# Tuning an antibody Fv against YoaB

The target is YoaB, a RutC family protein from Bacillariophycidae, and the binder is an antibody Fv. All structures and binding outcomes here are computational predictions, with nothing measured in the lab.

Target sequence: MPITRLGTDANPNMASAVVHNGILTTMGVIDVTKDANLEQQAQNILDKIDALLKEGGTDKSKLLTANIWLKDIGRDFAPFNTVWQKWILPDNKPIRACVEANLAFPQLLVEIQVTAAVE

Starting design: VH: EVKLEESGGGLVQPGGSMKLSCVASGFTISNAAMNWVRQSPEKGLDWVAEIWNVGDKIVTHYAESVKGRFTISRDDSKNSVYLQMNNLRPEDTGIYYCTPEKSGKIYWGQGTLVTVSA VL: DVVMTQTPLSLPVSLGDQASISCRSSQSFLYGFVDEAIHWFLQKPGQSPKLLIYKASERFSGVPERFSGSGSGTDFTLKISRVEAEDLGVYFCSQSVGESRTFGGGTKLEIK

The predicted pose of the binder on its target:
């Protein structure tokens, strides 16, 4: 099966998403807006994920996995889950891991990577 | 309404020092990424320095051309940002703007002129 | 070190024309997933720059609907659907990802 890559010109270090064997995998998606709070960053990231899924020919009803990295899980786990629950489809929930990590830029509070089935 | 007033510019000889001020109103400066940007006919718009909060920590960033010579600081009680400029060079000449970034938006003051000339 | 390259450097137009200004980044991190850090400004003669577009495509308050921003990845475009006399001046793009901010070299919009 060929590998399809999205956003190959967007970053010298990575593609935005890849599709292989019927699975789309996104990059780690972030929001670099300075002084955005956790809820704002999370919502903006999920909007970007929706756009990437659409560009790759799928949508969030076909999510398989999600990895979430939080800068401060003690503070932000609950507000993140509030945004997350509004965004996912209750009958099509992905599996999920949510952990604490330092992130690439100082303003970043959350980073999300997902996989989804394509056709 | 966001208002920004820069001051402290003027004529200075090479090797001299100068301190710029920016008084902000309409928002609290600790809630924004406060920046200095300069403009000259030769170089256009040229970012200089940034000061902002990451959690409880104050973080600063500088353009490579000014590192070690310029220091950005702020006084939250006066809602003011400062730029201490040392060892000034002719290429530092330009209009200096206070340019806070908040929620994706960038605001501009009226600018203060710095002229570095013998 | 991200370089923002604007084209054209000068754009002569007649009033009522459509105008299009291009901004290209040298690195992809300004790119499709960080559009939130892409801005457009207008500097009218004798004035400071003023924000027109933020997040690559969002009009700032009070900016007429004839201005629109688009693009993703490394390529961003500002369009003016019908140029008016008040639109004359120098347009700049910028990026503010990470620890630095860089600006395009400017595009002068002027009447033929």
């Amino acid at each position: 099966m060929p590998i399809t890559r999205l956003g190959t010109d967007a970053n010298p270090n990575m593609a935005s998403a890849v599709v292989h064997n019927g699975i789309l995998t996104t990059m780690g998606v972030i929001d670099v807006t300075k002084d955005a709070n956790l809820e704002q960053q999370a919502q903006n990231i999920l909007d970007k994920i929706d756009a990437l899924l659409k560009e790759g020919g799928t949508d969030k009803s076909k999510l398989l996995t999600a990895n979430i990295w939080l800068k401060d899980i003690g503070r932000d786990f609950a507000p993140f889950n509030t945004v997350w629950q509004k965004w996912i489809l209750p009958d099509n929930k992905p599996i999920r891991a949510c952990v604490e990590a330092n992130l690439a830029f100082p303003q970043l509070l959350v980073e999300i990577q997902v996989t989804a089935a394509v056709e | 309404e966001v208002k920004l007033e820069e001051s402290g510019g003027g004529l200075v000889q090479p090797g001299g020092s100068m301190k710029l001020s920016c008084v902000a109103s309409g928002f609290t400066i600790s809630n924004a990424a406060m920046n200095w940007v300069r403009q000259s006919p030769e170089k256009g718009l040229d970012w200089v320095a940034e000061i902002w909060n990451v959690g409880d920590k104050i973080v600063t960033h500088y353009a490579e051309s000014v590192k070690g010579r310029f220091t950005i600081s702020r006084d939250d009680s006066k809602n003011s940002v400062y730029l201490q400029m040392n060892n000034l060079r002719p290429e530092d000449t330009g209009i200096y703007y206070c340019t806070p970034e908040k929620s994706g938006k960038i605001y501009w003051g009226q600018g203060t002129l710095v002229t570095v000339s013998a | 070190d991200v370089v923002m390259t604007q084209t054209p450097l000068s754009l002569p137009v007649s009033l009522g024309d459509q105008a299009s200004i291009s901004c290209r980044s040298s690195q992809s991190f300004l790119y499709g997933f960080v559009d939130e850090a892409i801005h457009w400004f207008l500097q009218k003669p004798g004035q400071s720059p003023k924000l027109l577009i933020y997040k690559a495509s969002e009009r700032f308050s009070g900016v007429p609907e004839r201005f629109s921003g688009s693009g993703s990845g490394t390529d961003f475009t500002l369009k003016i659907s019908r140029v008016e006399a008040e639109d004359l001046g120098v347009y700049f793009c910028s990026q503010s990802v990470g620890e630095s901010r860089t600006f395009g070299g400017g595009t002068k919009l002027e009447i033929k």

Numbering is sequential along each chain, with no antibody scheme applied. Binder residues are labelled VH or VL, and unlabelled residues are the target's.

In the starting model, CDR-H2 meets K34: VH E50 forms a salt bridge with it, and VH W52 lies against it, P106 and Q107. CDR-L1 stretches from A10 and N11 to V32 and K48, while CDR-L3 touches F105 and hydrogen-bonds to K34. Each variant is compared with its parent, the best design up to that point.

## VL V97L

With VL V97L, the variant is predicted to outperform the parent as a binder. In CDR-L3, valine touches only F105, while leucine also reaches V32. The longer side chain probably fills this hydrophobic patch better. VL S96 also gains a backbone hydrogen bond to K34, though VL E36 loses one to V32. The mutation is kept.

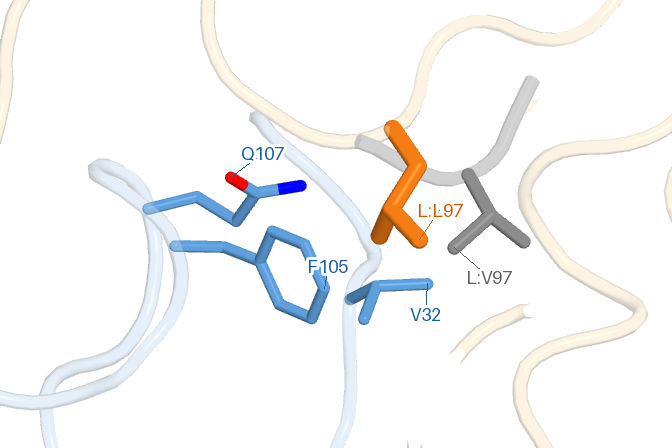
VL V97L beside target V32, F105 and Q107, with the old side chain gray, the new one orange and target residues blue. Here and below, any dashes link polar atoms that lie close in one sampled model; only those that persist from model to model count as bonds in the text.

## VH G55E

Given VH G55E, the binder is predicted to bind no differently. The CDR-H2 glycine only grazes R75 and L109. Glutamate forms salt bridges with K71 and R75 but also sits near the negative D72, so repulsion may cancel the gain. The parent stays.

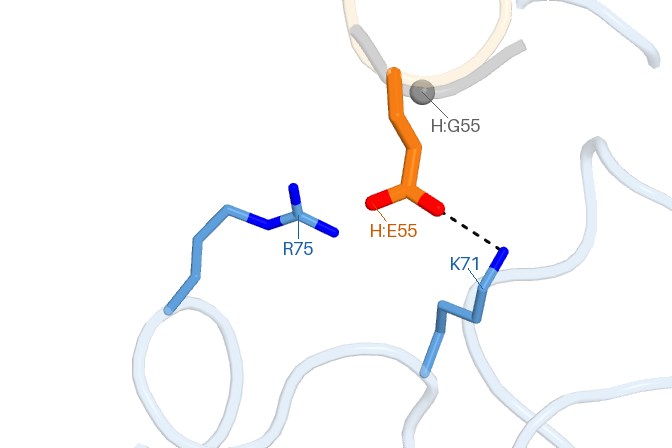
VH G55E with target K71 and R75, the old binder overlaid on the new pose.

## VL S96N and VL E99R

Introducing VL S96N and VL E99R lowers predicted binding. Asparagine rests against K34 but lacks the backbone hydrogen bond that serine made to it. Arginine gives up glutamate's contact with P106 and finds no stable partner. Either CDR-L3 change could be responsible, and both are dropped.

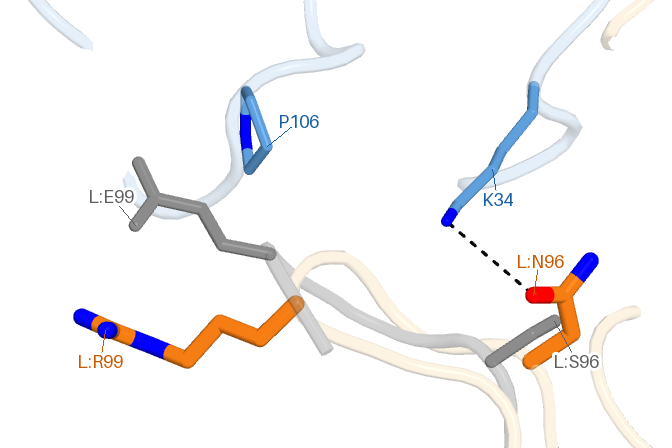
VL S96N and VL E99R with target K34 and P106.

## VL F33Y

Compared with the parent, VL F33Y is predicted to enhance affinity. The CDR-L1 phenylalanine lies against M27, K48 and L52, with a backbone hydrogen bond to K48. Tyrosine settles instead among M14, I30, V32 and F105, while VL V34 loses its hold on I30 and V32. The ring may suit this greasy surface, but the contacts show no role for the added hydroxyl. This variant becomes the parent.

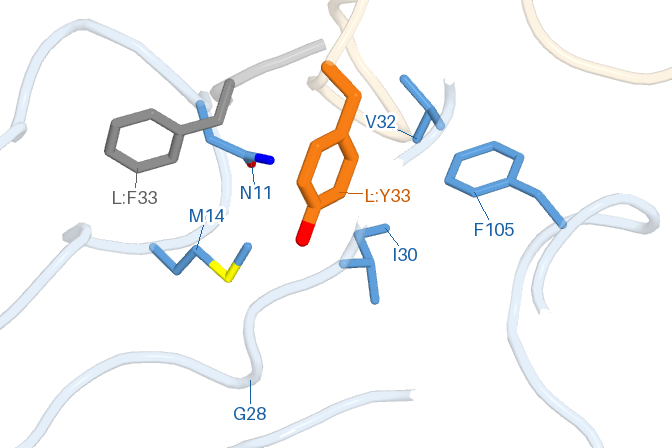
VL F33Y with target N11, M14, G28, I30, V32 and F105, the old binder overlaid on the new pose.

## VH G104F

The modelled grip of the VH G104F variant neither tightens nor loosens. In CDR-H3, glycine hardly reaches T33, whereas phenylalanine covers V32 and T33. VL G98 loses its backbone hydrogen bond to K34, which may offset the extra packing. The parent is unchanged.

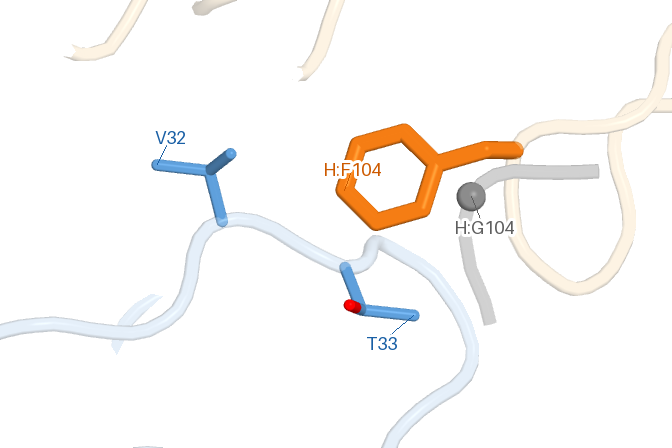
VH G104F with target V32 and T33.

## VH V54T

With VH V54T, binding drops in the model. This CDR-H2 valine brushes P106, Q107 and L109, and threonine sits against P106, so the contacts do not explain the drop. One possibility is that a hydroxyl is unwelcome beside the nonpolar proline ring. Valine stays.

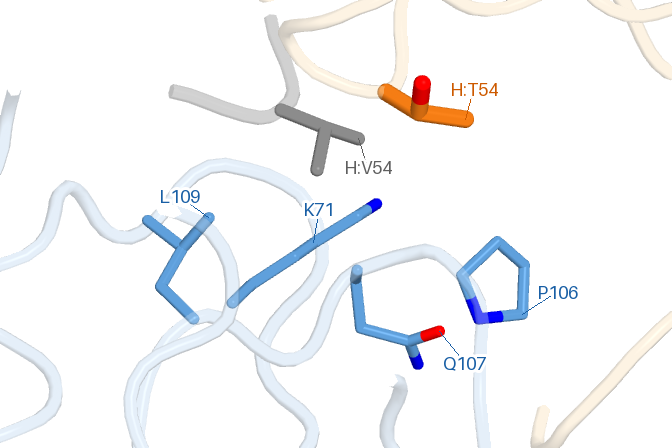
VH V54T with target K71, P106, Q107 and L109.

## VL L30F

If VL L30F goes in, the variant is expected to match the parent. In CDR-L1, leucine skims N13 and phenylalanine skims N11. Neither engages the target firmly, which fits the flat result. The mutation is not taken up.

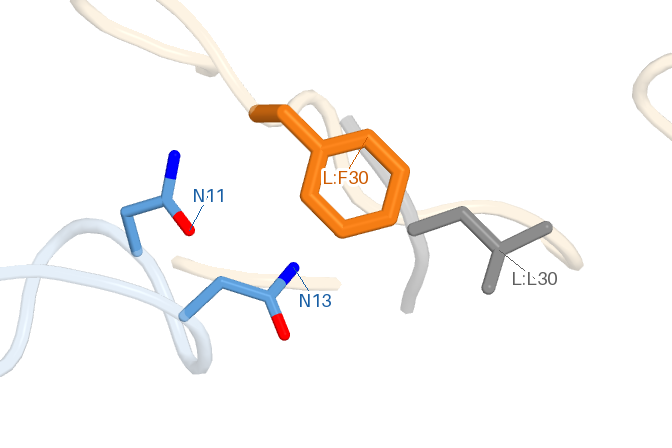
VL L30F with target N11 and N13, the old binder overlaid on the new pose.

## VH K102R and VL L30F

Given VH K102R and VL L30F, the binder is predicted to bind worse. In CDR-H3, lysine and arginine alike make only glancing contact with D35, and VL F30 stays at the fringe of N11 and N13. Since VL L30F alone is neutral on this parent, suspicion falls on the arginine, though the contacts offer no cause. Neither is kept.

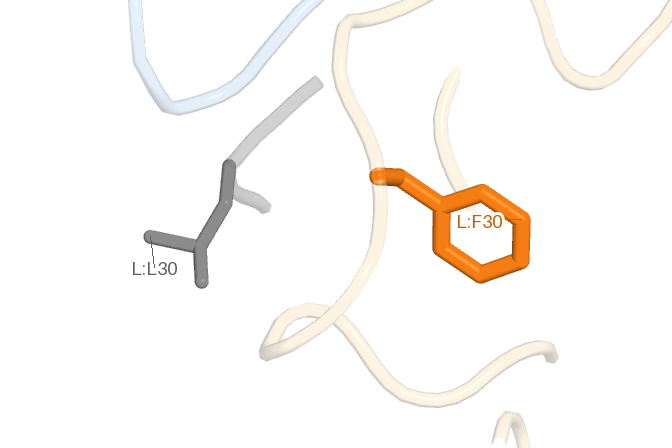
VL L30F, with the old binder overlaid on the new pose and no target residue near enough to draw.

## VL L97V

Introducing VL L97V, a reversion, lowers predicted binding. Valine keeps F105 and makes a backbone hydrogen bond to Q107, but no longer reaches V32. The salt bridge from VH D56 to R75 and the hydrogen bond from VH S103 to D35 also disappear. The result supports the idea that leucine's reach matters, and leucine remains.

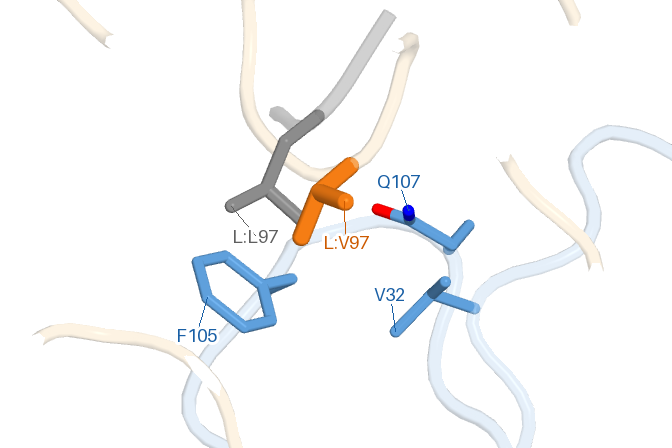
VL L97V with target V32, F105 and Q107.

## VH W52L

Relative to the parent, VH W52L is predicted to enhance affinity. Tryptophan contacts K34 and Q107, while leucine keeps only K34. The framework residue VH H61 now meets P106, and VH S103 loses its hydrogen bond to D35. A smaller side chain may let the surfaces settle together, though the contacts alone do not make the gain obvious. The mutation carries forward.

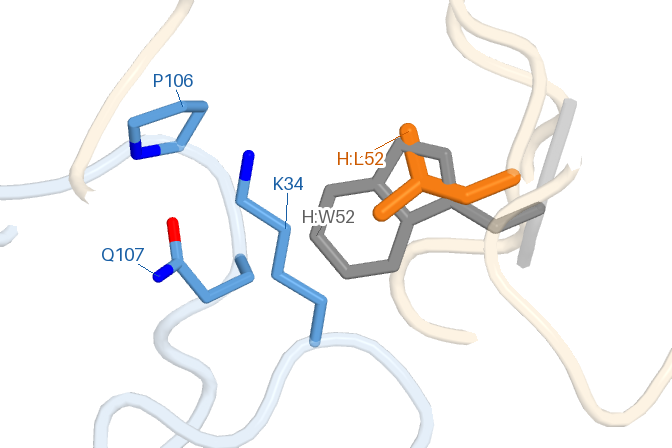
VH W52L with target K34, P106 and Q107.

## VH V54T and VL L30F

With VH V54T and VL L30F, the modelled grip loosens. VH V54 now rests on both P106 and Q107, and threonine keeps only P106. VH D56 also slips off R75. Where leucine only skimmed N13, VL F30 gains contact with P12 and a backbone hydrogen bond to N11, apparently too little to compensate. The parent stays.

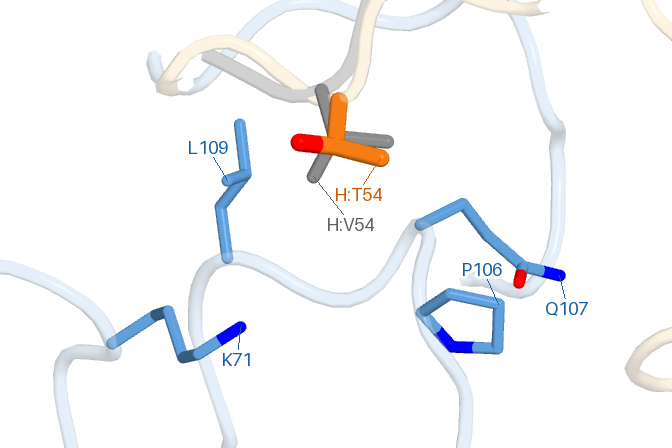
VH V54T with target K71, P106, Q107 and L109.

## VH V54T and VH K102R

With VH V54T and VH K102R, binding drops sharply in the model. Threonine retains only faint contacts where valine lay against P106 and Q107. Arginine loses the salt bridge that VH K102 makes with D35 in this parent, despite having the same charge, and VH L52 comes away from K34. Several VH anchors seem to fail together, and both mutations are discarded.

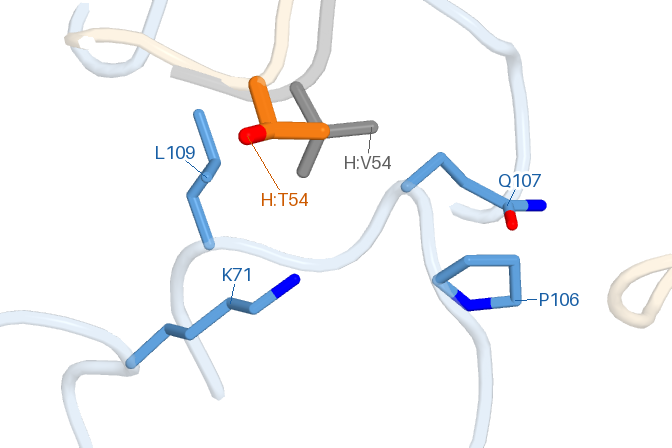
VH V54T with target K71, P106, Q107 and L109.

## VH V54T on the VH L52 parent

With VH V54T alone, the parent is expected to remain the better binder. Threonine again holds P106 without Q107, and VH D56 leaves R75, although VH S103 regains its hydrogen bond to D35. The two side chains are similar in shape, so polarity is the likelier problem. This loss is smaller than with VH K102R added, suggesting that arginine has a cost of its own. Valine is retained.

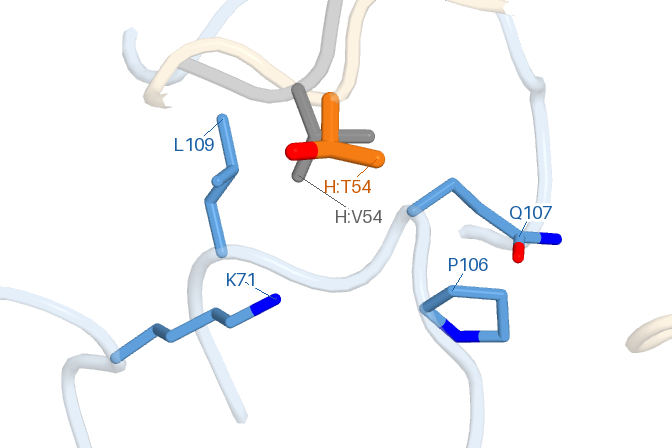
VH V54T with target K71, P106, Q107 and L109.

## VH G104F and VL L30F

Given VH G104F and VL L30F, the binder is predicted to bind better. VH F104 covers V32 and T33, where glycine only brushed T33 and D35, and this time the VL G98 hydrogen bond is not lost. VL position 30 trades a faint touch on N13 for one on N11. Each mutation was neutral alone before VH W52L, so the gain could come from either, their pairing or the new background. Both are kept.

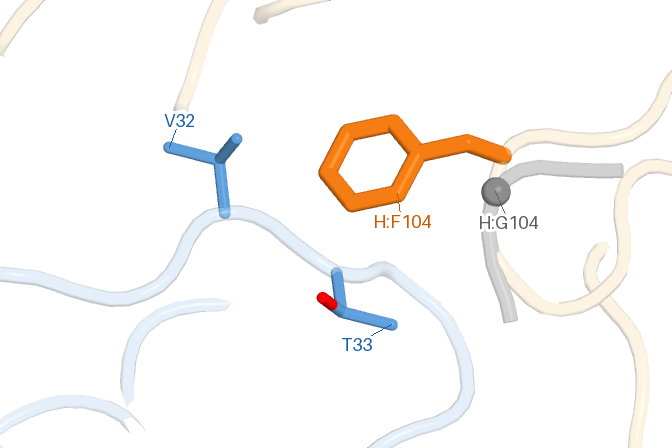
VH G104F with target V32 and T33.

## VL F29L

Introducing VL F29L raises predicted binding. Neither side chain at this CDR-L1 position makes lasting contact with the target, but the neighbours gain: VL S28 hydrogen-bonds to N11, and VL F30 settles against A10 and N11. The effect is probably indirect, with the smaller residue letting the loop sit closer. The mutation is kept.

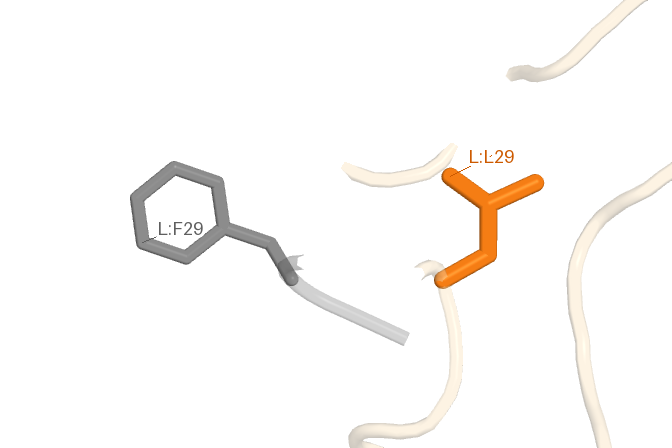
VL F29L, with the old binder overlaid on the new pose and no target residue near enough to draw.

## The resulting design

The best design carries VH W52L and G104F, plus VL F29L, L30F, F33Y and V97L. It is predicted to bind far better than the starting design, with a confidently modelled interface.

Final design: VH: EVKLEESGGGLVQPGGSMKLSCVASGFTISNAAMNWVRQSPEKGLDWVAEILNVGDKIVTHYAESVKGRFTISRDDSKNSVYLQMNNLRPEDTGIYYCTPEKSFKIYWGQGTLVTVSA VL: DVVMTQTPLSLPVSLGDQASISCRSSQSLFYGYVDEAIHWFLQKPGQSPKLLIYKASERFSGVPERFSGSGSGTDFTLKISRVEAEDLGVYFCSQSLGESRTFGGGTKLEIK

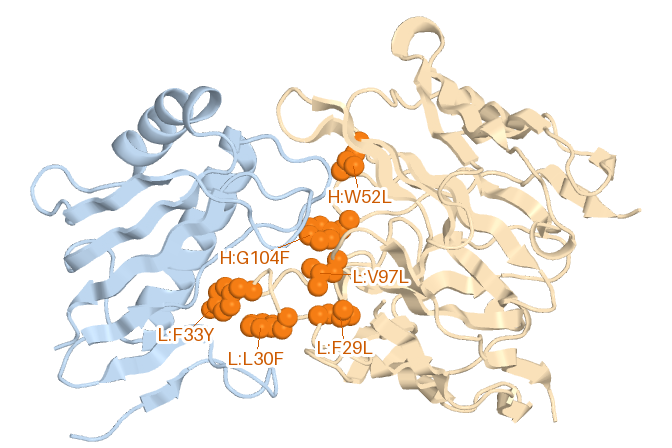
The whole final complex, with the target pale blue, the binder pale orange and side chains that differ from the start as orange spheres.

## What this target wants

The predictions favor a binder that surrounds K34. VH E50 supplies the opposite charge, VH L52 lies against the lysine, and the backbones of VL S96 and VL G98 hydrogen-bond to it. Next door, lysine at VH 102 pairs with D35.

Hydrophobic side chains of the right size carry much of the rest: leucine at VL 97 to span V32 and F105, and valine at VH 54 against P106 and Q107. Phenylalanine at VH 104 covers V32 and T33, though its benefit appears only alongside VL L30F.

In CDR-L1, the models prefer leucine at VL 29, with VL S28 and VL F30 meeting the target around N11. They also prefer tyrosine at VL 33, although its placement varies. In the final model it lies against S16, M27, K48 and L52 and hydrogen-bonds to E55.

The predictions argue against threonine at VH 54, arginine at VH 102, valine at VL 97 and the pairing of VL S96N with VL E99R. Extra bulk is no sure gain, since leucine is favored over an aromatic at both VH 52 and VL 29. Nor are new salt bridges: glutamate at VH 55, close to D72, brings no predicted benefit.